# Designing a minibinder against a diguanylate cyclase-like protein

The starting design is an 84-residue minibinder that rests two helices against its target, a diguanylate cyclase (GGDEF)-like protein from Catenuloplanes.

Target sequence: MDAPTGAIDRSAWEEELERRVTAAYRGRYPLVIVLLDLDHFAAYRADHGREAGDQLLLDAGEAWRAHVRPDDLLVRYGDGRFGVILSRVQLRAAERIIARLHQATPAGRTFSAGVALWNGSEDAAALVARAGEALEAAKEAGHNQFVVHGSAPSTVP

Starting design: MSLEETLLKIIKSGKEEMIQKKEELEKVEEELKKNPGDEELLEKKKMILMMMEDVKIDLPYDIKAYREAVRKRERRERGEGDDQ

Computed backbone of the complex, before any changes:
């Protein structure tokens, strides 16, 4: 089983994304990434303590991993942020996956997410930047939702 | 719309999409018999197959998530709190 909260740092995830972008280019198939943040995680940790925050990260990672395809990669990207790589996935399928992840989120918590469909020619860094912009848009729109880069915010009820 | 309602809509939409895409595939395959090298038809076929595969792979996960959402709601309605 993957170690979703402490096993892989941001650099390793970005290196794997580079490999997957190269593979998608050569194989001519779609690729989607999702950057997701647990909403108000800093406040959660302040209110419940460091150990409770760490446990939330572990529980969330495990629950989310159970709801992605075997080939998908979901790892901790930052403090309360996770990165997801969805190979051979069209945008509509990514939206279905996000709905499952939101349902699986433990302790009544929610997340905000930025979604980017690889455009077929950009590099991994540009793709990540687009997902990051969408993630910030989701937070600015009120959290607990996802934004597809280049689209209006979508609210998850 | 609740997450439960959203997941149910996703499941229904996926089943409907599979039926629709099977019909579209049959039509494209018939047209390809008439024009075997037509690049537009070949690309359309590739996209249809990819969309069908997405639904096929994801539908069991969608159903699992929906059932989990229903169980969570039913526990709340019985007054049970933290069932993992």
């Amino acid at each position: 089983m993957d170690a979703p909260t402490g096993a892989i740092d941001r650099s390793a995830w970005e290196e794997e994304l580079e490999r997957r972008v190269t593979a998608a280019y050569r194989g001519r198939y779609p690729l989607v990434i999702v950057l997701l943040d647990l909403d108000h995680f800093a406040a959660y940790r302040a209110d419940h303590g460091r150990e409770a925050g760490d446990q939330l990260l572990l529980d969330a990672g495990e629950a989310w991993r159970a709801h992605v395809r075997p080939d998908d990669l979901l790892v901790r990207y930052g403090d309360g942020r996770f990165g997801v790589i969805l190979s051979r996935v069209q945008l509509r399928a990514a939206e279905r996956i996000i709905a499952r992840l939101h349902q699986a989120t433990p302790a009544g918590r929610t997340f905000s997410a930025g979604v980017a469909l690889w455009n077929g020619s950009e590099d991994a860094a540009a793709l990540v930047a687009r997902a990051g912009e969408a993630l910030e848009a989701a937070k600015e729109a009120g959290h607990n939702q996802f934004v597809v880069h280049g689209s209006a915010p979508s609210t998850v009820p | 719309m609740s997450l439960e309602e959203t997941l149910l809509k996703i499941i229904k939409s996926g089943k409907e999409e599979m039926i629709q895409k099977k019909e579209e595939l049959e039509k494209v395959e018939e047209e390809l018999k008439k024009n075997p090298g037509d690049e537009e038809l070949l690309e359309k076929k590739k996209m249809i197959l990819m969309m069908m595969e997405d639904v096929k792979i994801d539908l069991p996960y969608d159903i699992k998530a929906y059932r989990e959402a229903v169980r969570k709601r039913e526990r709340r309605e019985r007054g049970e709190g933290d069932d993992q």

The binder's first helix lays L3, L7 and I10 along a target helix bearing R96, R100 and Q103. Its second helix stretches from the target's R28 loop, past H67 and R69, to Q103. Along the way, binder residues D54, D58 and D62 form salt bridges with a positively charged patch made by target R69 and R100.

All the structures and binding effects described here come from computer predictions, not from experiments. Each mutation is made in the working design, meaning the best one so far, and judged against it.

Design 1. Changing D to S at position 58 is predicted to diminish binding sharply. This second-helix aspartate forms salt bridges with target R69 and R100, and with serine in its place the model cannot position the binder confidently. A short, neutral side chain probably cannot hold the arginines as a carboxylate does. D58 stays.

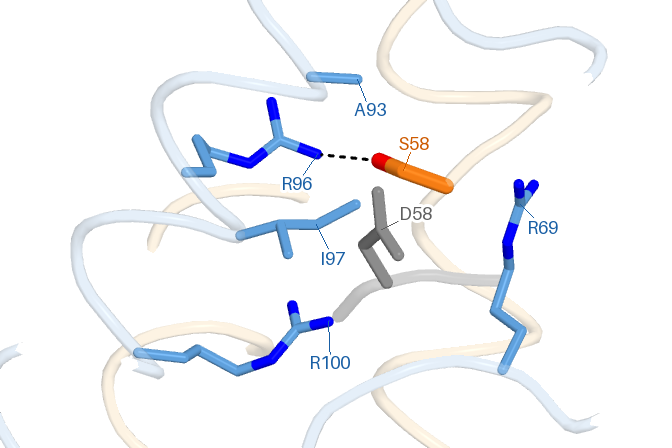
D to S at binder position 58, with the old side chain in gray, the new one in orange, and target R69, A93, R96, I97 and R100 in blue. The close-ups each come from a single predicted structure, whose polar contacts are dashed; the text counts only contacts that most of the models share.

Design 2. E to K at position 26 leaves predicted binding about the same. Neither side chain keeps a steady contact with the target from this spot on the first helix, which likely explains why reversing the charge matters so little. The mutation is not kept.

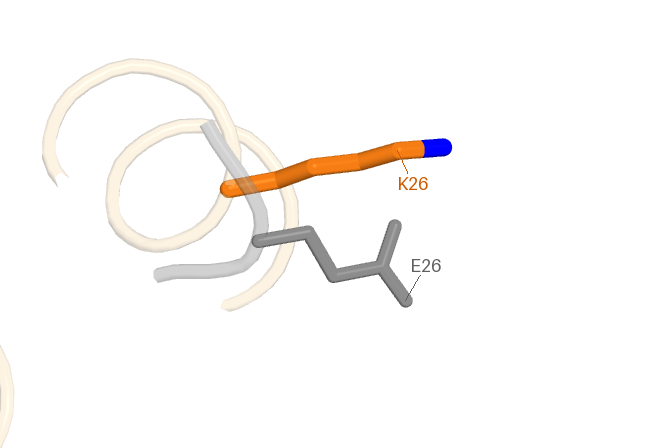
E to K at binder position 26, with no target residue near enough to show.

Design 3. With K to Y at position 72, binding is predicted to diminish. The lysine, late in the second helix, donates a hydrogen bond to the backbone of target Q103. The tyrosine version has no reliable placement, perhaps because a stiff ring cannot reach that backbone the way a flexible lysine can. K72 remains.

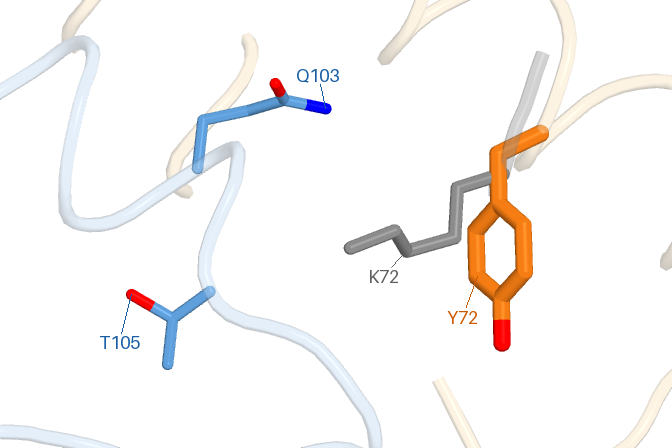
K to Y at binder position 72, beside target Q103 and T105.

Design 4. K to G at position 46 is predicted to diminish binding. This second-helix lysine hydrogen-bonds to the backbone of target R28, and with glycine the binder's position becomes uncertain. The lost bond could be responsible, but so could glycine's tendency to loosen a helix. The lysine is retained.

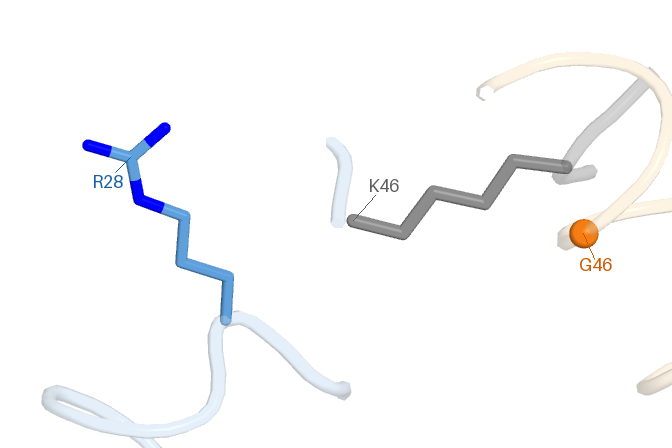
K to G at binder position 46, next to target R28.

Design 5. Mutating E to K at position 68 is expected to diminish binding greatly. The glutamate reaches from the second helix to hydrogen-bond with target H67, whereas the lysine variant yields no trustworthy complex. Lysine's charged amine cannot accept a hydrogen bond, and it may also be repelled by this arginine-rich surface. E68 stays.

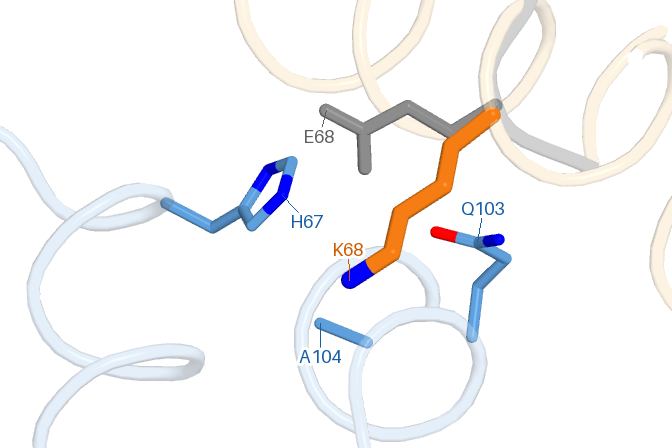
E to K at binder position 68, overlaid on the earlier design's pose, with target H67, Q103 and A104.

Design 6. For Y to H at position 61, the prediction is much diminished binding. The second-helix tyrosine lies against target H67, V68 and R100. Histidine is smaller and more polar, so it plausibly covers this patch less well, though the resulting structure is too uncertain to check. The working design is unchanged.

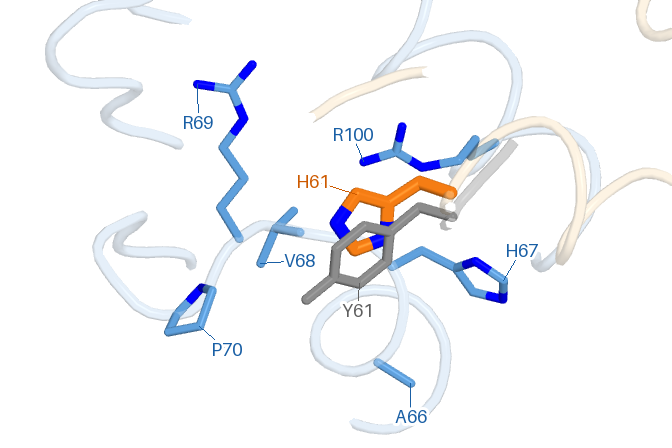
Y to H at binder position 61, overlaid on the earlier design's pose, near target H67, V68, R69 and R100.

Design 7. L to S at position 3 is predicted to boost binding. At the start of the first helix, leucine touches target H102, Q103 and V156, while serine touches only Q103. The shrinking contact does not itself explain the gain, but a small polar residue may sit more comfortably beside glutamine. S3 joins the working design.

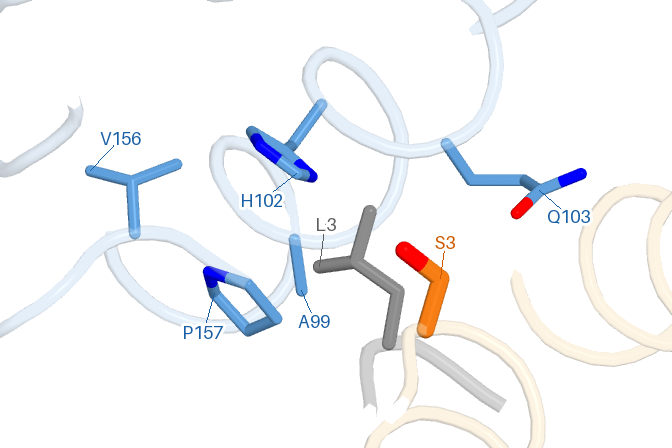
L to S at binder position 3, with target A99, H102, Q103, V156 and P157.

Design 8. Changing K to T at position 46 makes little difference to predicted binding. In the current working design the lysine only grazes target G27 and R28, and threonine makes no lasting contact. The lysine therefore looks dispensable here, which suggests that glycine's earlier cost had more to do with helix flexibility. Threonine is not adopted.

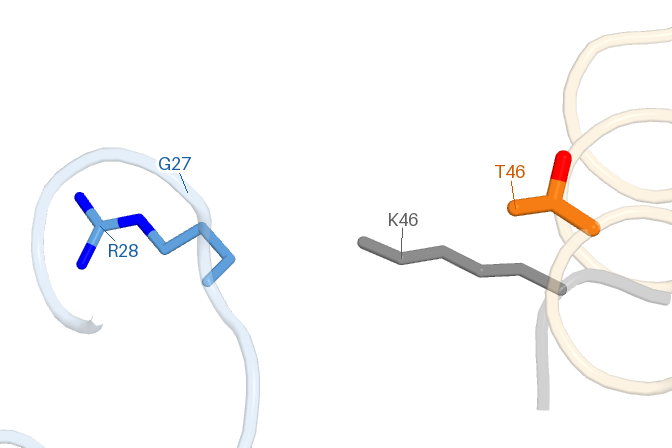
K to T at binder position 46, near target G27 and R28.

Design 9. D to T at position 58 is predicted to diminish binding severely. The carboxylate that pairs with target R69 and R100 is gone, and the model finds no convincing way to seat the binder. Serine and threonine both offer a hydroxyl without a charge, so the negative charge appears to be what counts. The aspartate stays.

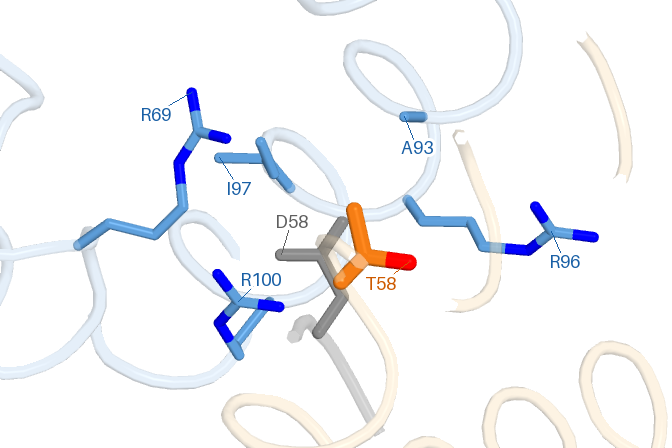
D to T at binder position 58, among target R69, A93, R96, I97 and R100.

Design 10. With D to Q at position 54, the model predicts a boost in binding. The second-helix aspartate forms a salt bridge with target R69 and rests against A93, while glutamine lightly brushes target R88, V89 and A93. A salt bridge between binder E17 and target R92 also disappears. These contacts do not account for the gain, but they show that a salt bridge need not be worth preserving. Q54 is carried forward alongside S3.

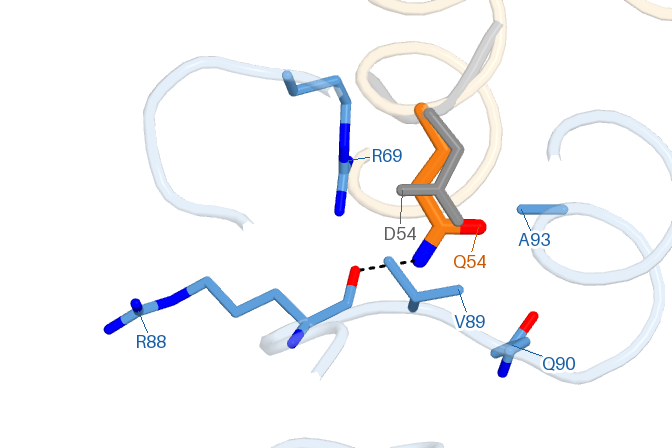
D to Q at binder position 54, with target R69, R88, V89, Q90 and A93.

Design 11. Binding is predicted to diminish steeply with S to Y at position 3. The serine nestles against target Q103 and hydrogen-bonds to it, while the tyrosine variant cannot be placed with confidence. Since serine also outperforms leucine, this end of the helix seems to favor a small side chain. S3 is retained.

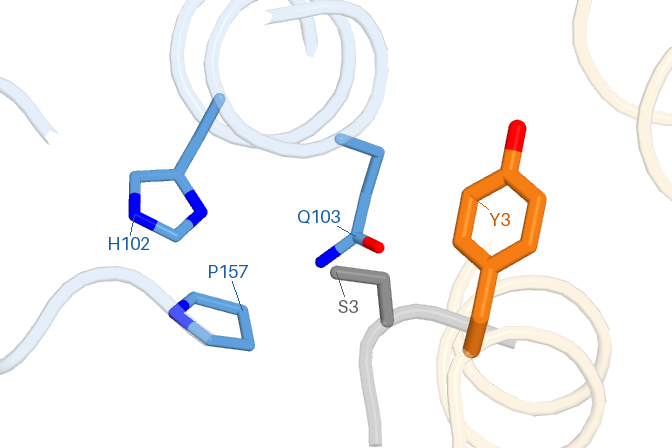
S to Y at binder position 3, beside target H102, Q103 and P157.

Design 12. Y to I at position 61 is predicted to boost binding substantially. Isoleucine keeps tyrosine's contacts with target H67, R69 and R100 and gives up the one with V68. Elsewhere, binder T6 now meets target Q103, binder I10 meets target R100, and binder S13 gains a backbone hydrogen bond with target R92. Binder S3 and A69 stop packing against target Q103. A compact, nonpolar side chain may suit the hydrocarbon stems of the arginines while letting the first helix settle differently. I61 enters the working design with S3 and Q54.

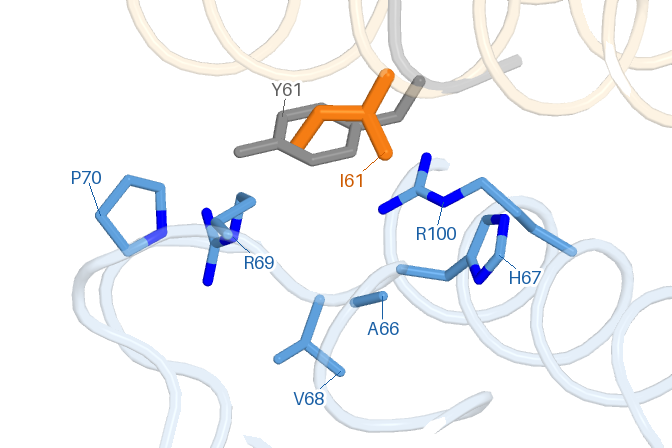
Y to I at binder position 61, surrounded by target A66, H67, V68, R69, P70 and R100.

Design 13. Mutating M to R at position 47 is expected to diminish binding. This second-helix methionine leans on target P30, whereas arginine only skims target R28. Binder M51 loses its own contact with that proline too. The nonpolar ring probably suits methionine better, and a positive charge may be unwelcome beside a target arginine. M47 stays.

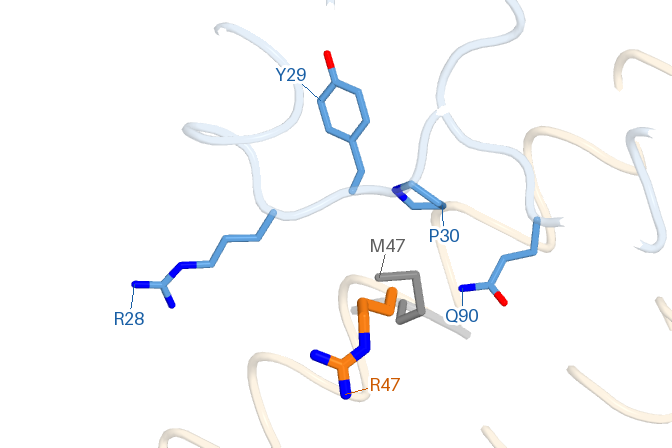
M to R at binder position 47, with target R28, Y29, P30 and Q90.

Design 14. Predicted binding holds roughly steady with K to L at position 64. The second-helix lysine hydrogen-bonds to the backbone of target A66, while leucine has no consistent partner. The backbone hydrogen bond between binder S13 and target R92 is lost as well, so neither bond seems essential. The mutation is set aside.

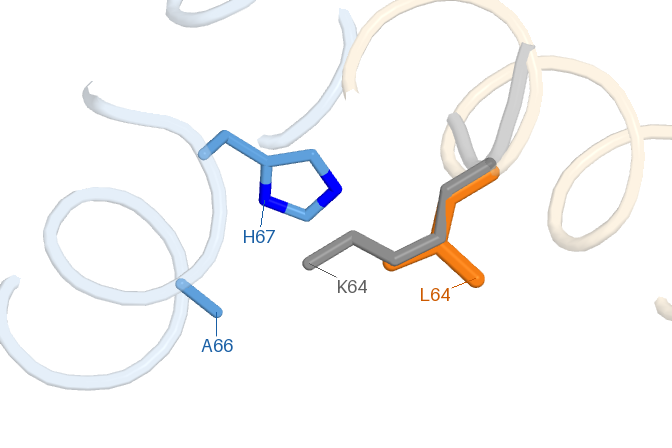
K to L at binder position 64, near target A66 and H67.

Design 15. K to W at position 64 is predicted to leave binding essentially unchanged. Tryptophan trades the hydrogen bond to target A66 for contact with target H67. With charged, aliphatic and aromatic side chains all faring alike, this position looks tolerant. The working design keeps K64.

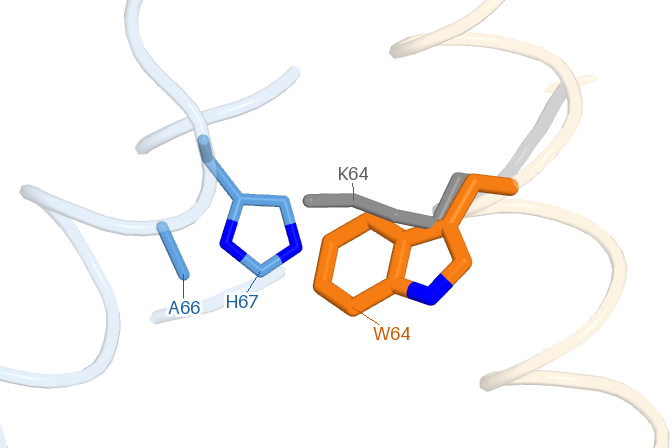
K to W at binder position 64, next to target A66 and H67.

Design 16. Changing I to T at position 61 greatly diminishes predicted binding. Isoleucine fits against target H67, R69 and R100, but with threonine the model is unsure where the binder sits. Threonine branches in the same way, yet is shorter and carries a hydroxyl. Together with the histidine result, this suggests that the site needs enough nonpolar surface. I61 remains.

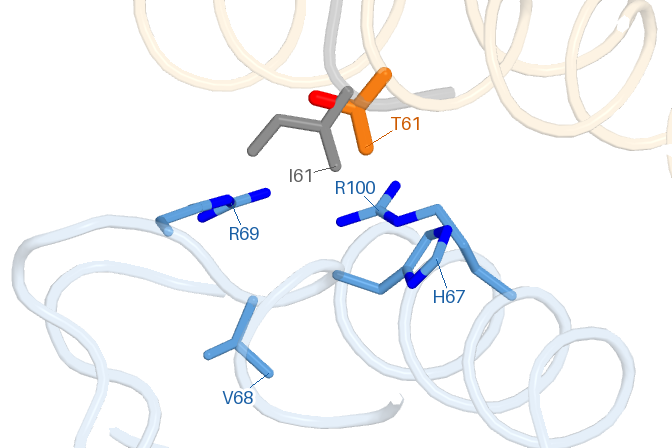
I to T at binder position 61, with target H67, V68, R69 and R100.

Design 17. S to R at position 2 is predicted to diminish binding by a wide margin. Neither residue makes a steady contact with the target. Farther along the first helix, however, binder S13 loses its backbone hydrogen bond with target R92, and binder E17 no longer lies against that arginine. The contacts leave the size of the drop unexplained. One possibility is that serine caps the start of the helix, a role arginine fills poorly. S2 stays.

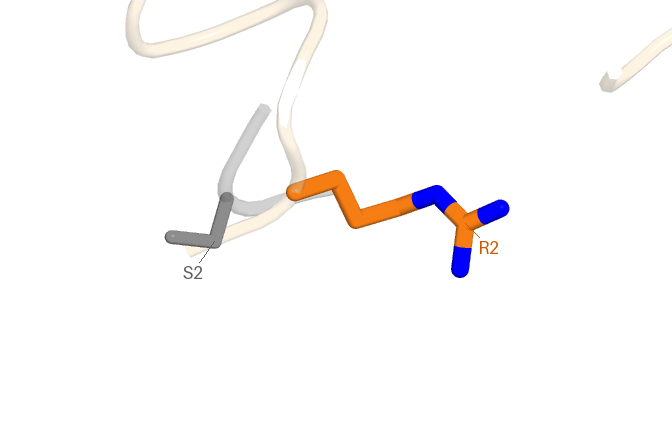
S to R at binder position 2, with no target residue close enough to draw.

The best design overall is design 12, which combines L to S at position 3, D to Q at position 54 and Y to I at position 61. It is predicted to bind far better than the starting design, and its interface is modelled with confidence.

Final design: MSSEETLLKIIKSGKEEMIQKKEELEKVEEELKKNPGDEELLEKKKMILMMMEQVKIDLPIDIKAYREAVRKRERRERGEGDDQ

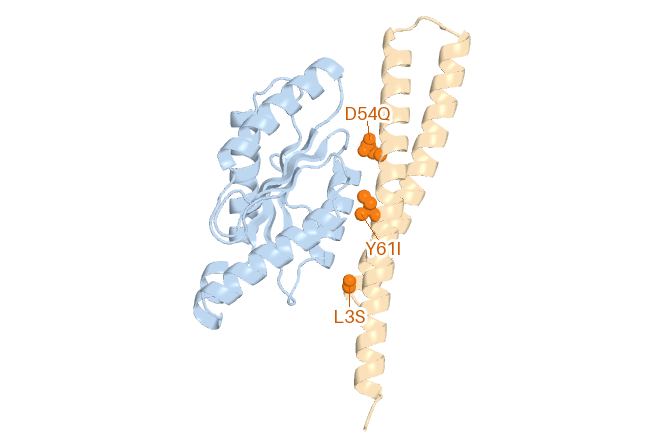
The whole final complex, with the target in pale blue, the binder in pale orange and the changed side chains S3, Q54 and I61 as orange spheres.

So what does this target want from a binder? At the center, the predictions favor a negative charge next to a nonpolar side chain. Binder D58 forms a salt bridge with target R100 in the final model and lies against R69 and I97, while binder I61 covers target H67, R69 and R100. Isoleucine does much better at position 61 than tyrosine, histidine or threonine. Farther along the second helix, the predictions favor keeping glutamate at 68, which hydrogen-bonds to target H67, and lysine over tyrosine at 72.

Around that center, they favor a nonpolar methionine at binder position 47 against target P30, and a neutral glutamine at 54, which hydrogen-bonds to target R69 in the final model. Small, polar serines suit positions 2 and 3. Binder D62, E16 and E17 also pair with target arginines, though no mutation probes their importance. Positions 26 and 64 tolerate the changes tried, and 46 accepts threonine.

The predictions argue against removing the charge at binder position 58, putting a positive charge at 2, 47 or 68, adding bulk at 3, using a small polar residue at 61, or introducing glycine into the helix at 46.